Side-chain changes in a minibinder against an Hsp90 activator homologue

The starting design was a 64-residue minibinder with one strand and two helices. It sat against the Activator of Hsp90 ATPase homologue 1/2-like C-terminal domain-containing protein from Pseudomonadota. Nothing here was measured; all structures and outcomes are predictions.

Target sequence: MTTTEIGVGYEVTIDRIFAAPRDLVFDCMTKAEHLARWWGPHQFDVPFAESDARPGGRIRLDMRGPEPYGTNPVHGEYEVVDRPDRLVMVLRAFQGADGSWGIEHRTSMAFTDAPEGGTRMHMTTVVLQASAEMLPALAGMKEGWSQSFEKLEAVLPALL

Starting design: EIIILTMNEEEEKEFKEIREKLVRISIYMQKVPSGDVDKNSPEYKDYKSVIKEFYDFVDKVNSK

Here is the predicted structure of the unmutated complex.
């Protein structure tokens, strides 16, 4: 028996190995031109990205689904940028018509060298705020991240 | 607000499948707060079906 609490405080953890050096993997997590290539689940792309990768720096990613679904903003800030070892950001998504954010989360990533080469990433996302109507979206968050990292894996060979 | 689920292994497997469906419909979830949806579309009907499946599952697990 396992108990899961979906709401404020909900936690997602992902451990993953990328076939690239830590400097490159870290830069893929923080540089706008790289974020635009991989951010978002399958079927999404990112026509606009901004990233000021320093503590307090702003993040903006416009996520576009297939037509007719249009573009949806993700805004946030960096809390920690310790290249190439550690990254912490606060991100906001699911913006309503009144400008409020349906979900806010803190995402932490730690990077180490993998024994066989490449980079091990340990990621934790913790939900800071969520509207009641967005509780189902929280339940899908781990899978959404997993799909995004699959896209990153596909992009990395071209950057080596 | 929090949804609390205490699940056995079979229920966890079912929930994993529901989570995958939630990612598939996430595009409509992003539009629901803005109100920019076509309620007659097959995509909206798929979204509503998955949301119902999710809450039916929650109710089933919590009614034991």

The binder's strand paired with the target's N-terminal strand, with Ile3, Leu5 and Met7 making backbone hydrogen bonds to target Ile6, Thr4 and Thr2. The first helix lay across the target's helical stretch from Pro136 to Gly144 and reached an aromatic patch formed by target Phe44, Tyr69 and Phe94. From the second helix, Ile51, Phe54 and Tyr55 gathered around target Pro136. Each variant was made from, and compared with, the best design at that point, called the parent.

Glu1 to Ser changed the binder's N-terminal residue, which rested on target Leu135. The variant was predicted to bind just like the parent and was not kept. Serine only grazed target Gly7, Val8, Ala132 and Leu135, suggesting that the glutamate's packing had contributed little.

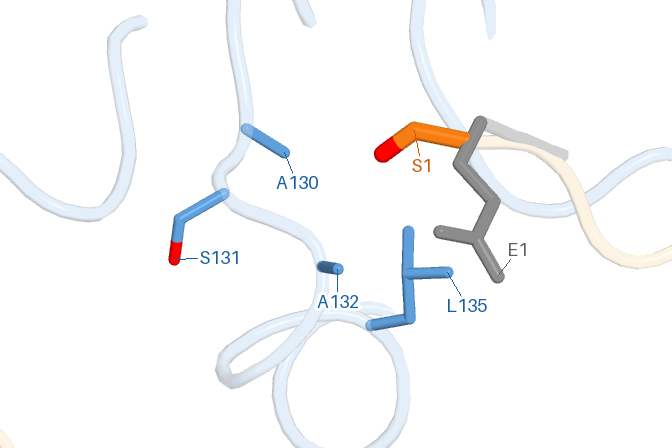
Glu1 to Ser near target Ala132 and Leu135, with the old side chain gray, the new one orange and the target's residues blue. Only one of the repeated predictions is pictured each time, with dashes for its possible hydrogen bonds; the text goes by what most predictions agree on, which may be fewer bonds.

Ile27 to Phe altered a first-helix residue that lay against target Phe44, Gly65, Pro66 and Tyr69. The computed verdict was neutral, and the parent stayed. The ring touched target Phe44, Tyr69 and Asn72 but gave up the glycine and proline, while binder Lys31 lost its hydrogen bond to the backbone of target Tyr69. The larger side chain seemed to trade contacts without adding much.

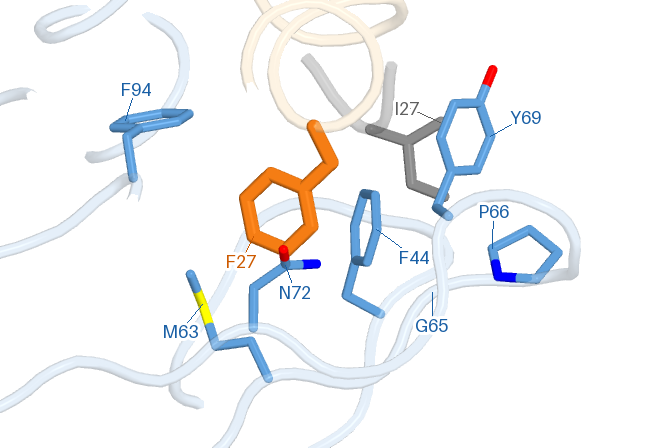
Ile27 to Phe among target Phe44, Gly65, Pro66, Tyr69 and Asn72.

Thr6 to Gln, Leu22 to Ser and Ile51 to Leu came together. On the strand, Thr6 touched target Met1 and hydrogen-bonded to target Thr3; in the helices, Leu22 covered target Pro136 and Ala139, and Ile51 met the same proline. Predicted binding moved downward, and the set was dropped. Gln6 leaned on target Thr3 without the hydrogen bond, Ser22 kept only the alanine, and Leu51 still reached the proline. Neighbours shifted too, with binder Ile25 replacing Met29 against target Pro136 and Ala137. A small polar serine plausibly suited this nonpolar surface poorly, though its effect was not isolated.

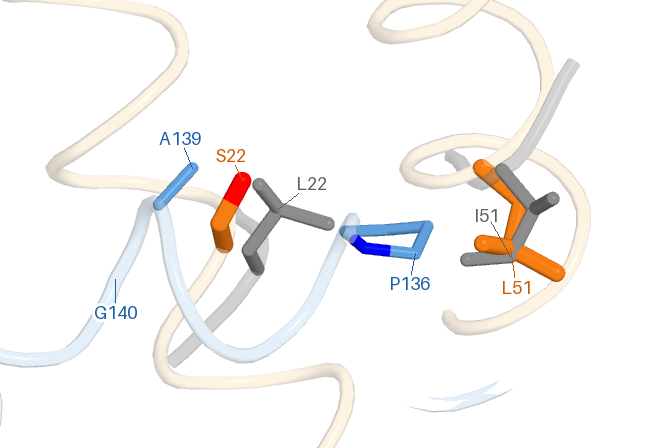
Leu22 to Ser and Ile51 to Leu beside target Pro136, Ala139 and Gly140.

Ile27 to Asn put an amide where isoleucine had met target Phe44, Gly65, Pro66 and Tyr69. This binder was modelled as a hit comparable to the parent and was set aside. Asparagine hydrogen-bonded to target Asn72 and to the backbone of target Met63 and Gly70. Elsewhere, binder Lys16 gained a salt bridge to target Glu143, while binder Met29 left target Phe94. New polar bonds may have roughly repaid the lost packing and the cost of taking an amide out of water.

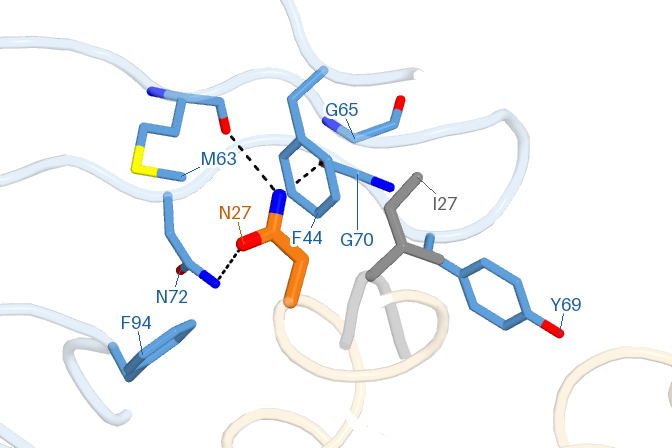
Ile27 to Asn with target Met63, Tyr69, Gly70 and Asn72.

Glu1 to Phe, Leu5 to Val and Glu43 to Asp were combined. Glu1 rested on target Leu135, Leu5 paired through its backbone with target Thr4, and Glu43 in the second helix touched target Tyr69. The variant was predicted to bind far more loosely and was discarded. It could not be placed reliably on the target, so no contacts explained the loss or singled out a mutation.

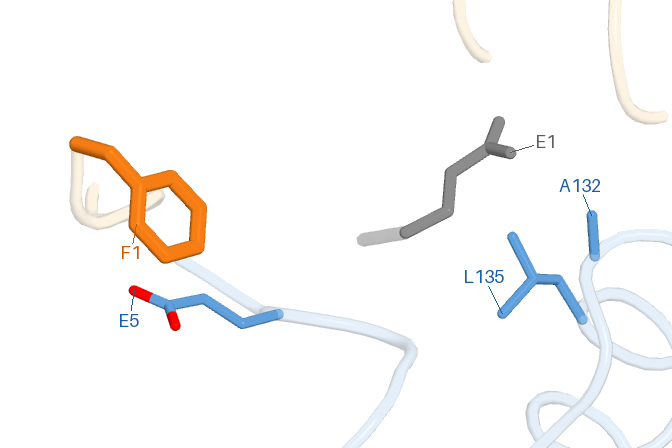
Glu1 to Phe, laid onto the parent's pose, near target Glu5, Ala132 and Leu135.

Another variant carried Thr6 to Ile, Glu12 to Arg and Tyr55 to Ala. Thr6 and the first helix's Glu12 hydrogen-bonded to target Thr3 and Thr2 respectively, and Tyr55 lay against target Pro136. The predicted verdict was a large loss, leaving the parent in place. No trustworthy pose emerged. Removing a ring from the proline while changing polar groups beside the strand could have weakened both regions, but that remained a guess.

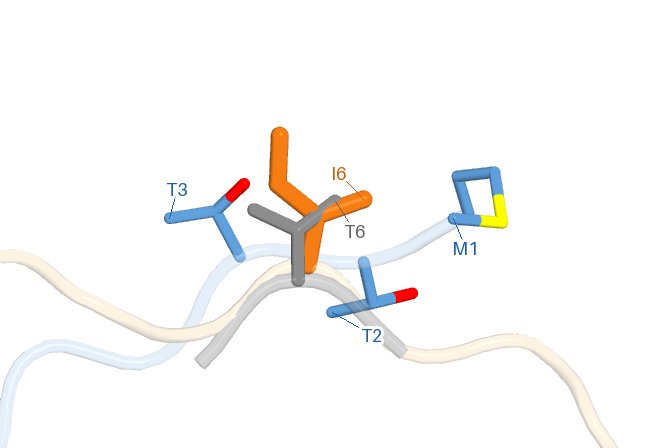
Thr6 to Ile, overlaid on the parent's pose, beside target Met1, Thr2 and Thr3.

Ser26 to Asn, Glu43 to Asp and Ile51 to Phe spanned both helices. Ser26 only brushed target Phe44 and Phe94, Glu43 touched target Tyr69, and Ile51 met target Pro136. The direction of computed binding was downward, and none was retained. Asn26 settled against both phenylalanines, and the other new residues kept the old partners. However, binder Met29 left target Pro136, and binder Lys31 and Pro33 lost their hydrogen bonds to the backbone of target Tyr69 and Ala97. Added bulk may have nudged the first helix, though the responsible mutation could not be identified.

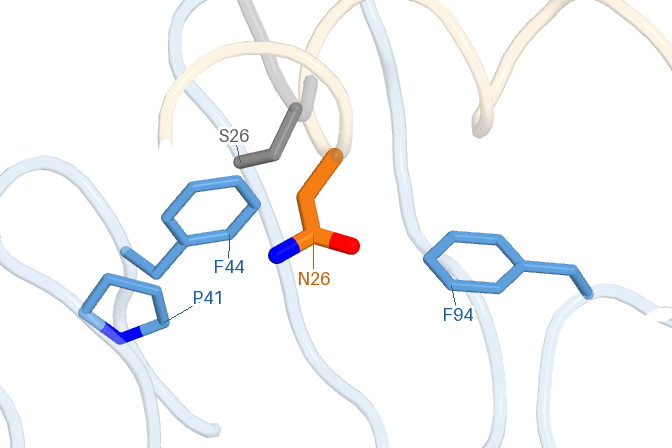
Ser26 to Asn facing target Pro41, Phe44 and Phe94.

Gln30 to Tyr replaced a first-helix residue that contacted target Phe44, Asn72 and Phe94 and hydrogen-bonded to the asparagine. The prediction was a comparable hit, so glutamine stayed. Tyrosine kept those neighbours and added target Met63 but lacked the hydrogen bond, while binder Arg19 gained one to the backbone of target Ala139. The site apparently had room for a ring without rewarding it.

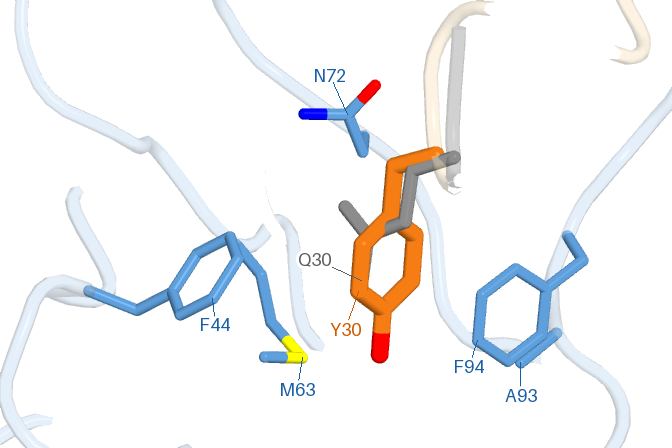
Gln30 to Tyr among target Phe44, Met63, Asn72 and Phe94.

Lys31 to Gln changed the adjacent residue, which lay along target Tyr69, Gly70 and Asn72 and hydrogen-bonded to the tyrosine's backbone and to the asparagine. The variant was expected to bind much like the parent and was not adopted. Glutamine barely reached target Gly70 and Asn72, but the backbone of binder Val23 and Arg24 gained hydrogen bonds to target Gln43. Either these compensated, or the lysine's bonds had been worth little.

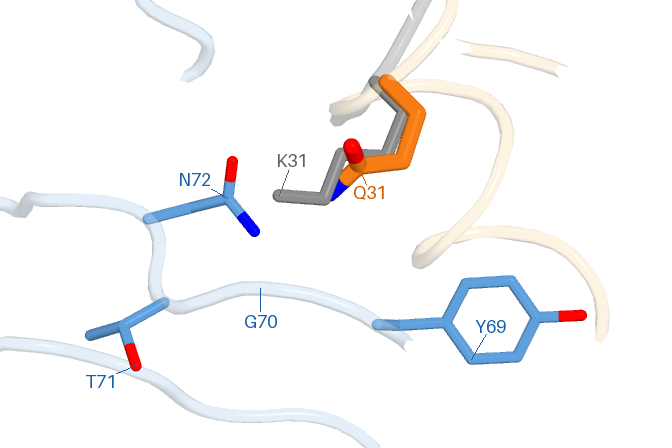
Lys31 to Gln next to target Tyr69, Gly70 and Asn72.

Glu20 to Lys reversed the charge of a first-helix residue that sat against target Glu143, acid beside acid. The computed verdict was a gain, and this variant became the parent. Lysine still lay against the glutamate, although no salt bridge was modelled, so relief of like-charge repulsion was the likely reason. The gain came even though binder Pro33 lost its backbone bond to target Ala97 and its contact with target Met134.

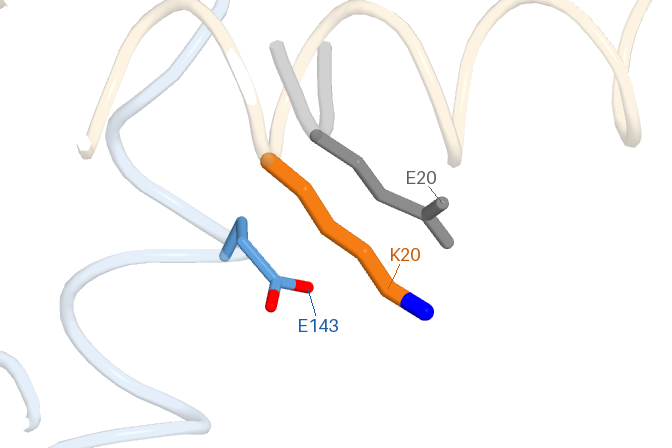
Glu20 to Lys opposite target Glu143.

Thr6 to Glu, made on the Lys20 parent, altered the strand residue that touched target Met1 and hydrogen-bonded to target Thr3. Predicted binding moved in neither direction, and threonine was retained. Glutamate only skimmed target Met1, Thr2 and Thr3. Strands pair through their backbones, which may explain why these side-chain contacts were dispensable.

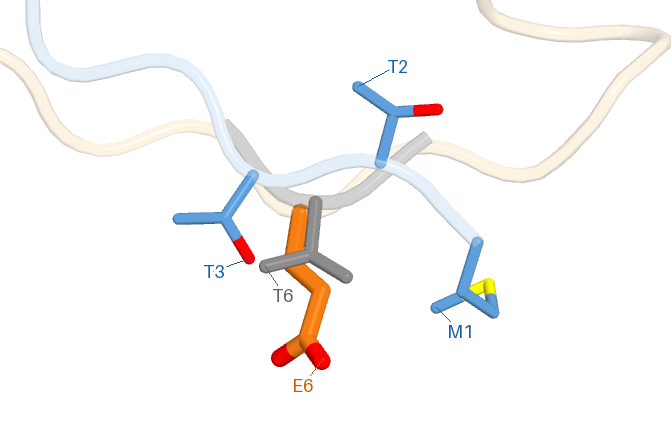
Thr6 to Glu alongside target Met1, Thr2 and Thr3.

Glu1 to Trp, Arg19 to Trp and Ser34 to Asn were made at once. Glu1 rested on target Leu135, while in the first helix Arg19 touched target Gly140 and Ser34 grazed target Ala97. This binder was predicted to be a far weaker hit and was dropped. Its placement was too uncertain to give contacts. The bulky tryptophans might have been hard to accommodate, but the cause stayed unresolved.

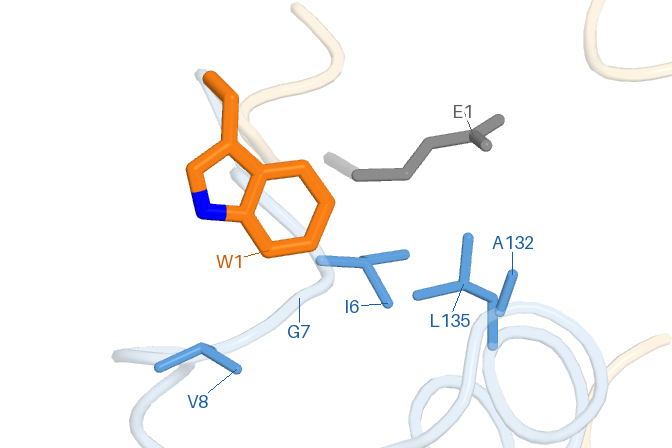
Glu1 to Trp, superimposed on the parent's pose, near target Ile6, Val8, Ala132 and Leu135.

Pro33 to Arg changed a residue near the end of the first helix that, in this parent, scarcely reached target Glu133. The variant was predicted to bind more tightly and became the parent, carrying Lys20 and Arg33. Arginine formed a salt bridge with target Glu133 and hydrogen bonds to target Ser100, Ser131 and the backbone of target Phe94 and Ser100. It also lay against target Phe94, Gly96, Gly102 and Met134, and the backbone bond to target Ala97 returned. Nearby, binder Gln30 switched its hydrogen bond from target Asn72 to the backbone of target Gln95. A long, positive side chain with several donors probably suited this oxygen-rich site, and replacing proline also supplied a backbone NH.

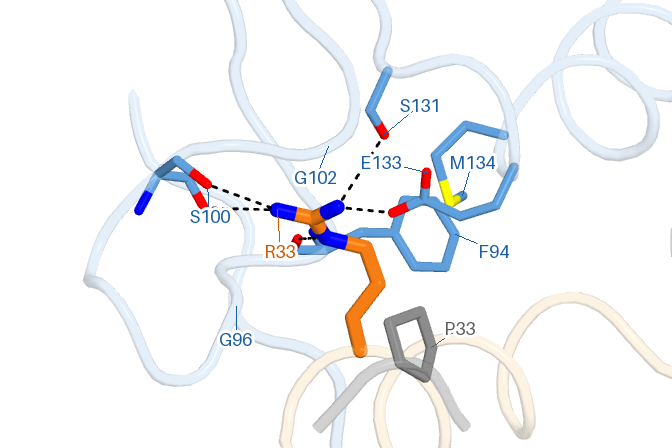
Pro33 to Arg, with the old binder laid onto the new pose, among target Phe94, Ser100, Ser131, Glu133 and Met134.

Ile4 to Val trimmed a strand residue that lightly touched target Thr3, Thr4 and Glu5. The modelled verdict was neutral, and the parent was unchanged. Valine rested against target Glu5. Both residues are beta-branched and favor strands, so the pairing was probably undisturbed.

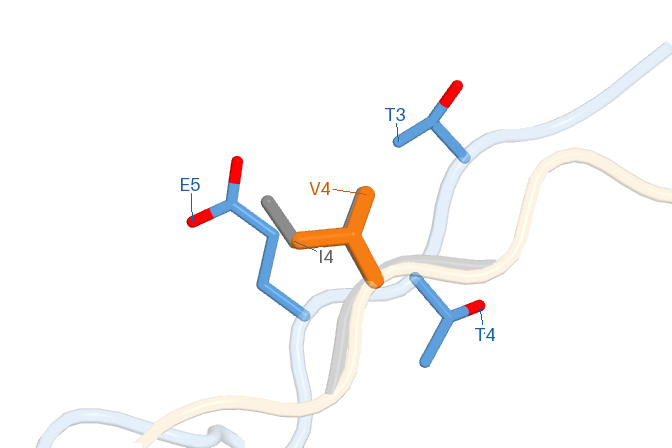
Ile4 to Val across from target Thr3, Thr4 and Glu5.

Glu12 to Trp enlarged a first-helix residue that now only brushed target Thr2. Computed binding showed no clear shift, and the mutation was not carried forward. Tryptophan and binder Leu5 both packed against target Thr4, while binder Ile27 lost touch with target Met63 and Asn72. The extra contact at this edge seemed either minor or offset by those losses.

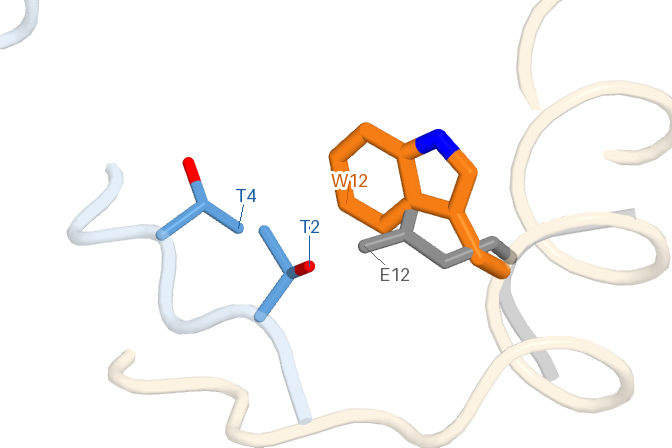
Glu12 to Trp near target Thr2 and Thr4.

Phe54 to Leu replaced a second-helix ring that covered target Pro136 and Ala139. The result was a predicted hit comparable to the parent, which stayed. Leucine held the proline but not the alanine, which binder Phe15 also left. Binder Leu22 gained contact with target Gly140, and binder Ile3 with target Ile6, so repacking may have made up for the smaller side chain.

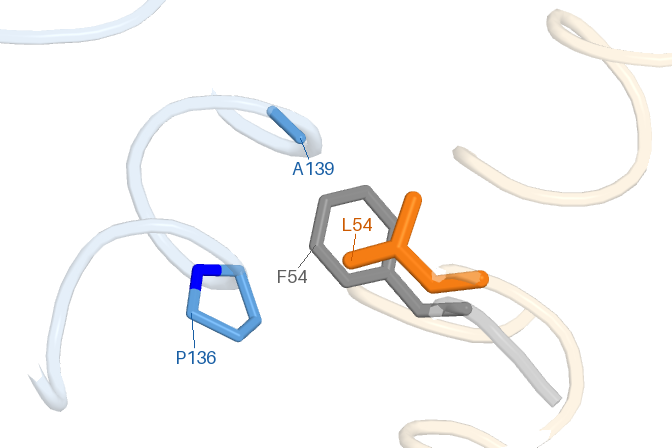
Phe54 to Leu by target Pro136 and Ala139.

Glu43 to Leu removed a charge from the second helix where it touched target Pro68 and Tyr69. The variant was expected to bind just like the parent and was not kept. Leucine met the same residues, and binder Ile27 slipped off target Met63. The charge at this position apparently mattered little.

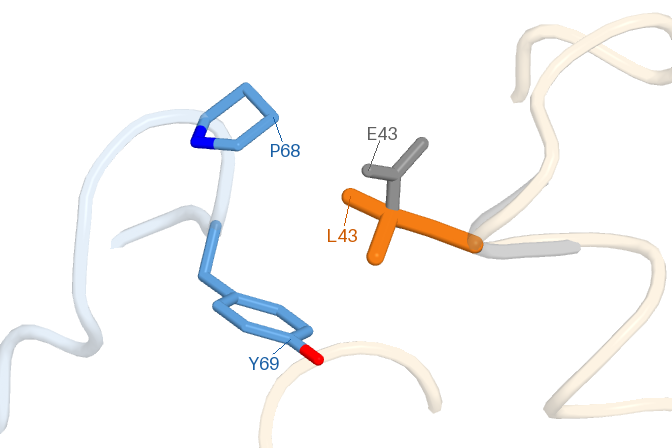
Glu43 to Leu beside target Pro68 and Tyr69.

Glu1 to Ser, Tyr28 to Leu and Gln30 to Leu were tried together. Glu1 rested on target Leu135; in the first helix, Tyr28 lay against target Tyr69, and Gln30 touched target Asn72 and Phe94 and bonded to the backbone of target Gln95. The predicted verdict was a gain, and all three were kept. Ser1 made only glancing contacts, Leu28 stayed on the tyrosine, and Leu30 fitted against target Phe44, Asn72 and Phe94. Hydrogen bonds appeared from the backbone of binder Val23 and Arg24 to target Gln43, and from binder Lys31 to target Asn72, while binder Ile27 and Met29 shed some packing. Serine alone had been neutral in an earlier parent, which pointed toward the leucines, whose nonpolar, helix-favoring character plausibly suited the aromatic patch. Neither was tested alone.

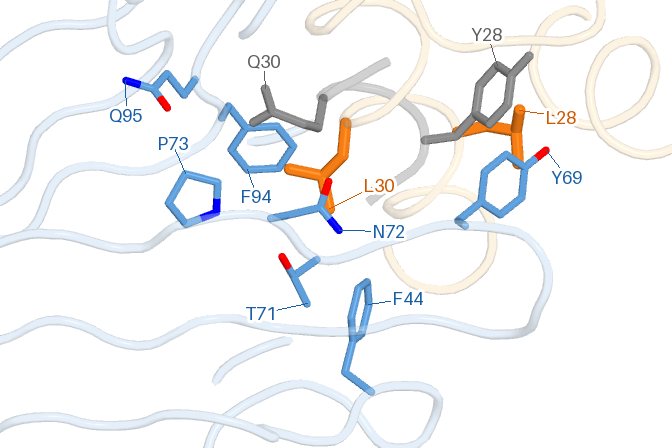
Gln30 to Leu and Tyr28 to Leu with target Phe44, Tyr69, Asn72, Phe94 and Gln95.

That variant was the best overall. It differed from the start by Ser1, Lys20, Leu28, Leu30 and Arg33, and was predicted to bind far better, with a confidently modelled interface.

Final design: SIIILTMNEEEEKEFKEIRKKLVRISILMLKVRSGDVDKNSPEYKDYKSVIKEFYDFVDKVNSK

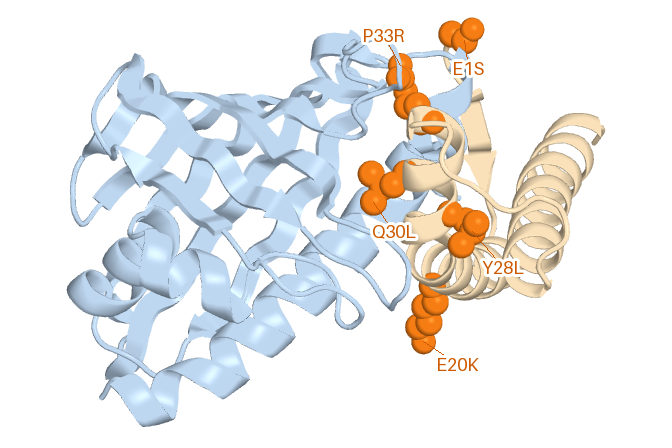
The whole final complex, with the target pale blue, the binder pale orange and the side chains that differ from the start as orange spheres.

The predictions favored a binder that kept its backbone pairing at positions 3, 5 and 7 and its nonpolar cover over the target's helix around Pro136 and Ala139, supplied by binder Phe15, Leu22, Val23, Met29, Ile51, Phe54 and Tyr55. The clearest preferences were lysine in place of an acid at binder position 20, opposite target Glu143, and arginine at 33, reaching target Glu133 and the nearby loop oxygens. At the aromatic patch, leucines at binder positions 28 and 30 were favored as part of a set, while 27 accepted aliphatic, aromatic or amide side chains. The single mutations tried at binder positions 1, 4, 6, 12, 31, 43 and 54 made little predicted difference.

The predictions disfavored combinations that changed binder Leu22, Ile51 or Tyr55 around target Pro136, and those that included a large aromatic at binder position 1. Each of those changes came with others, so they were grounds for caution without proof against any one mutation.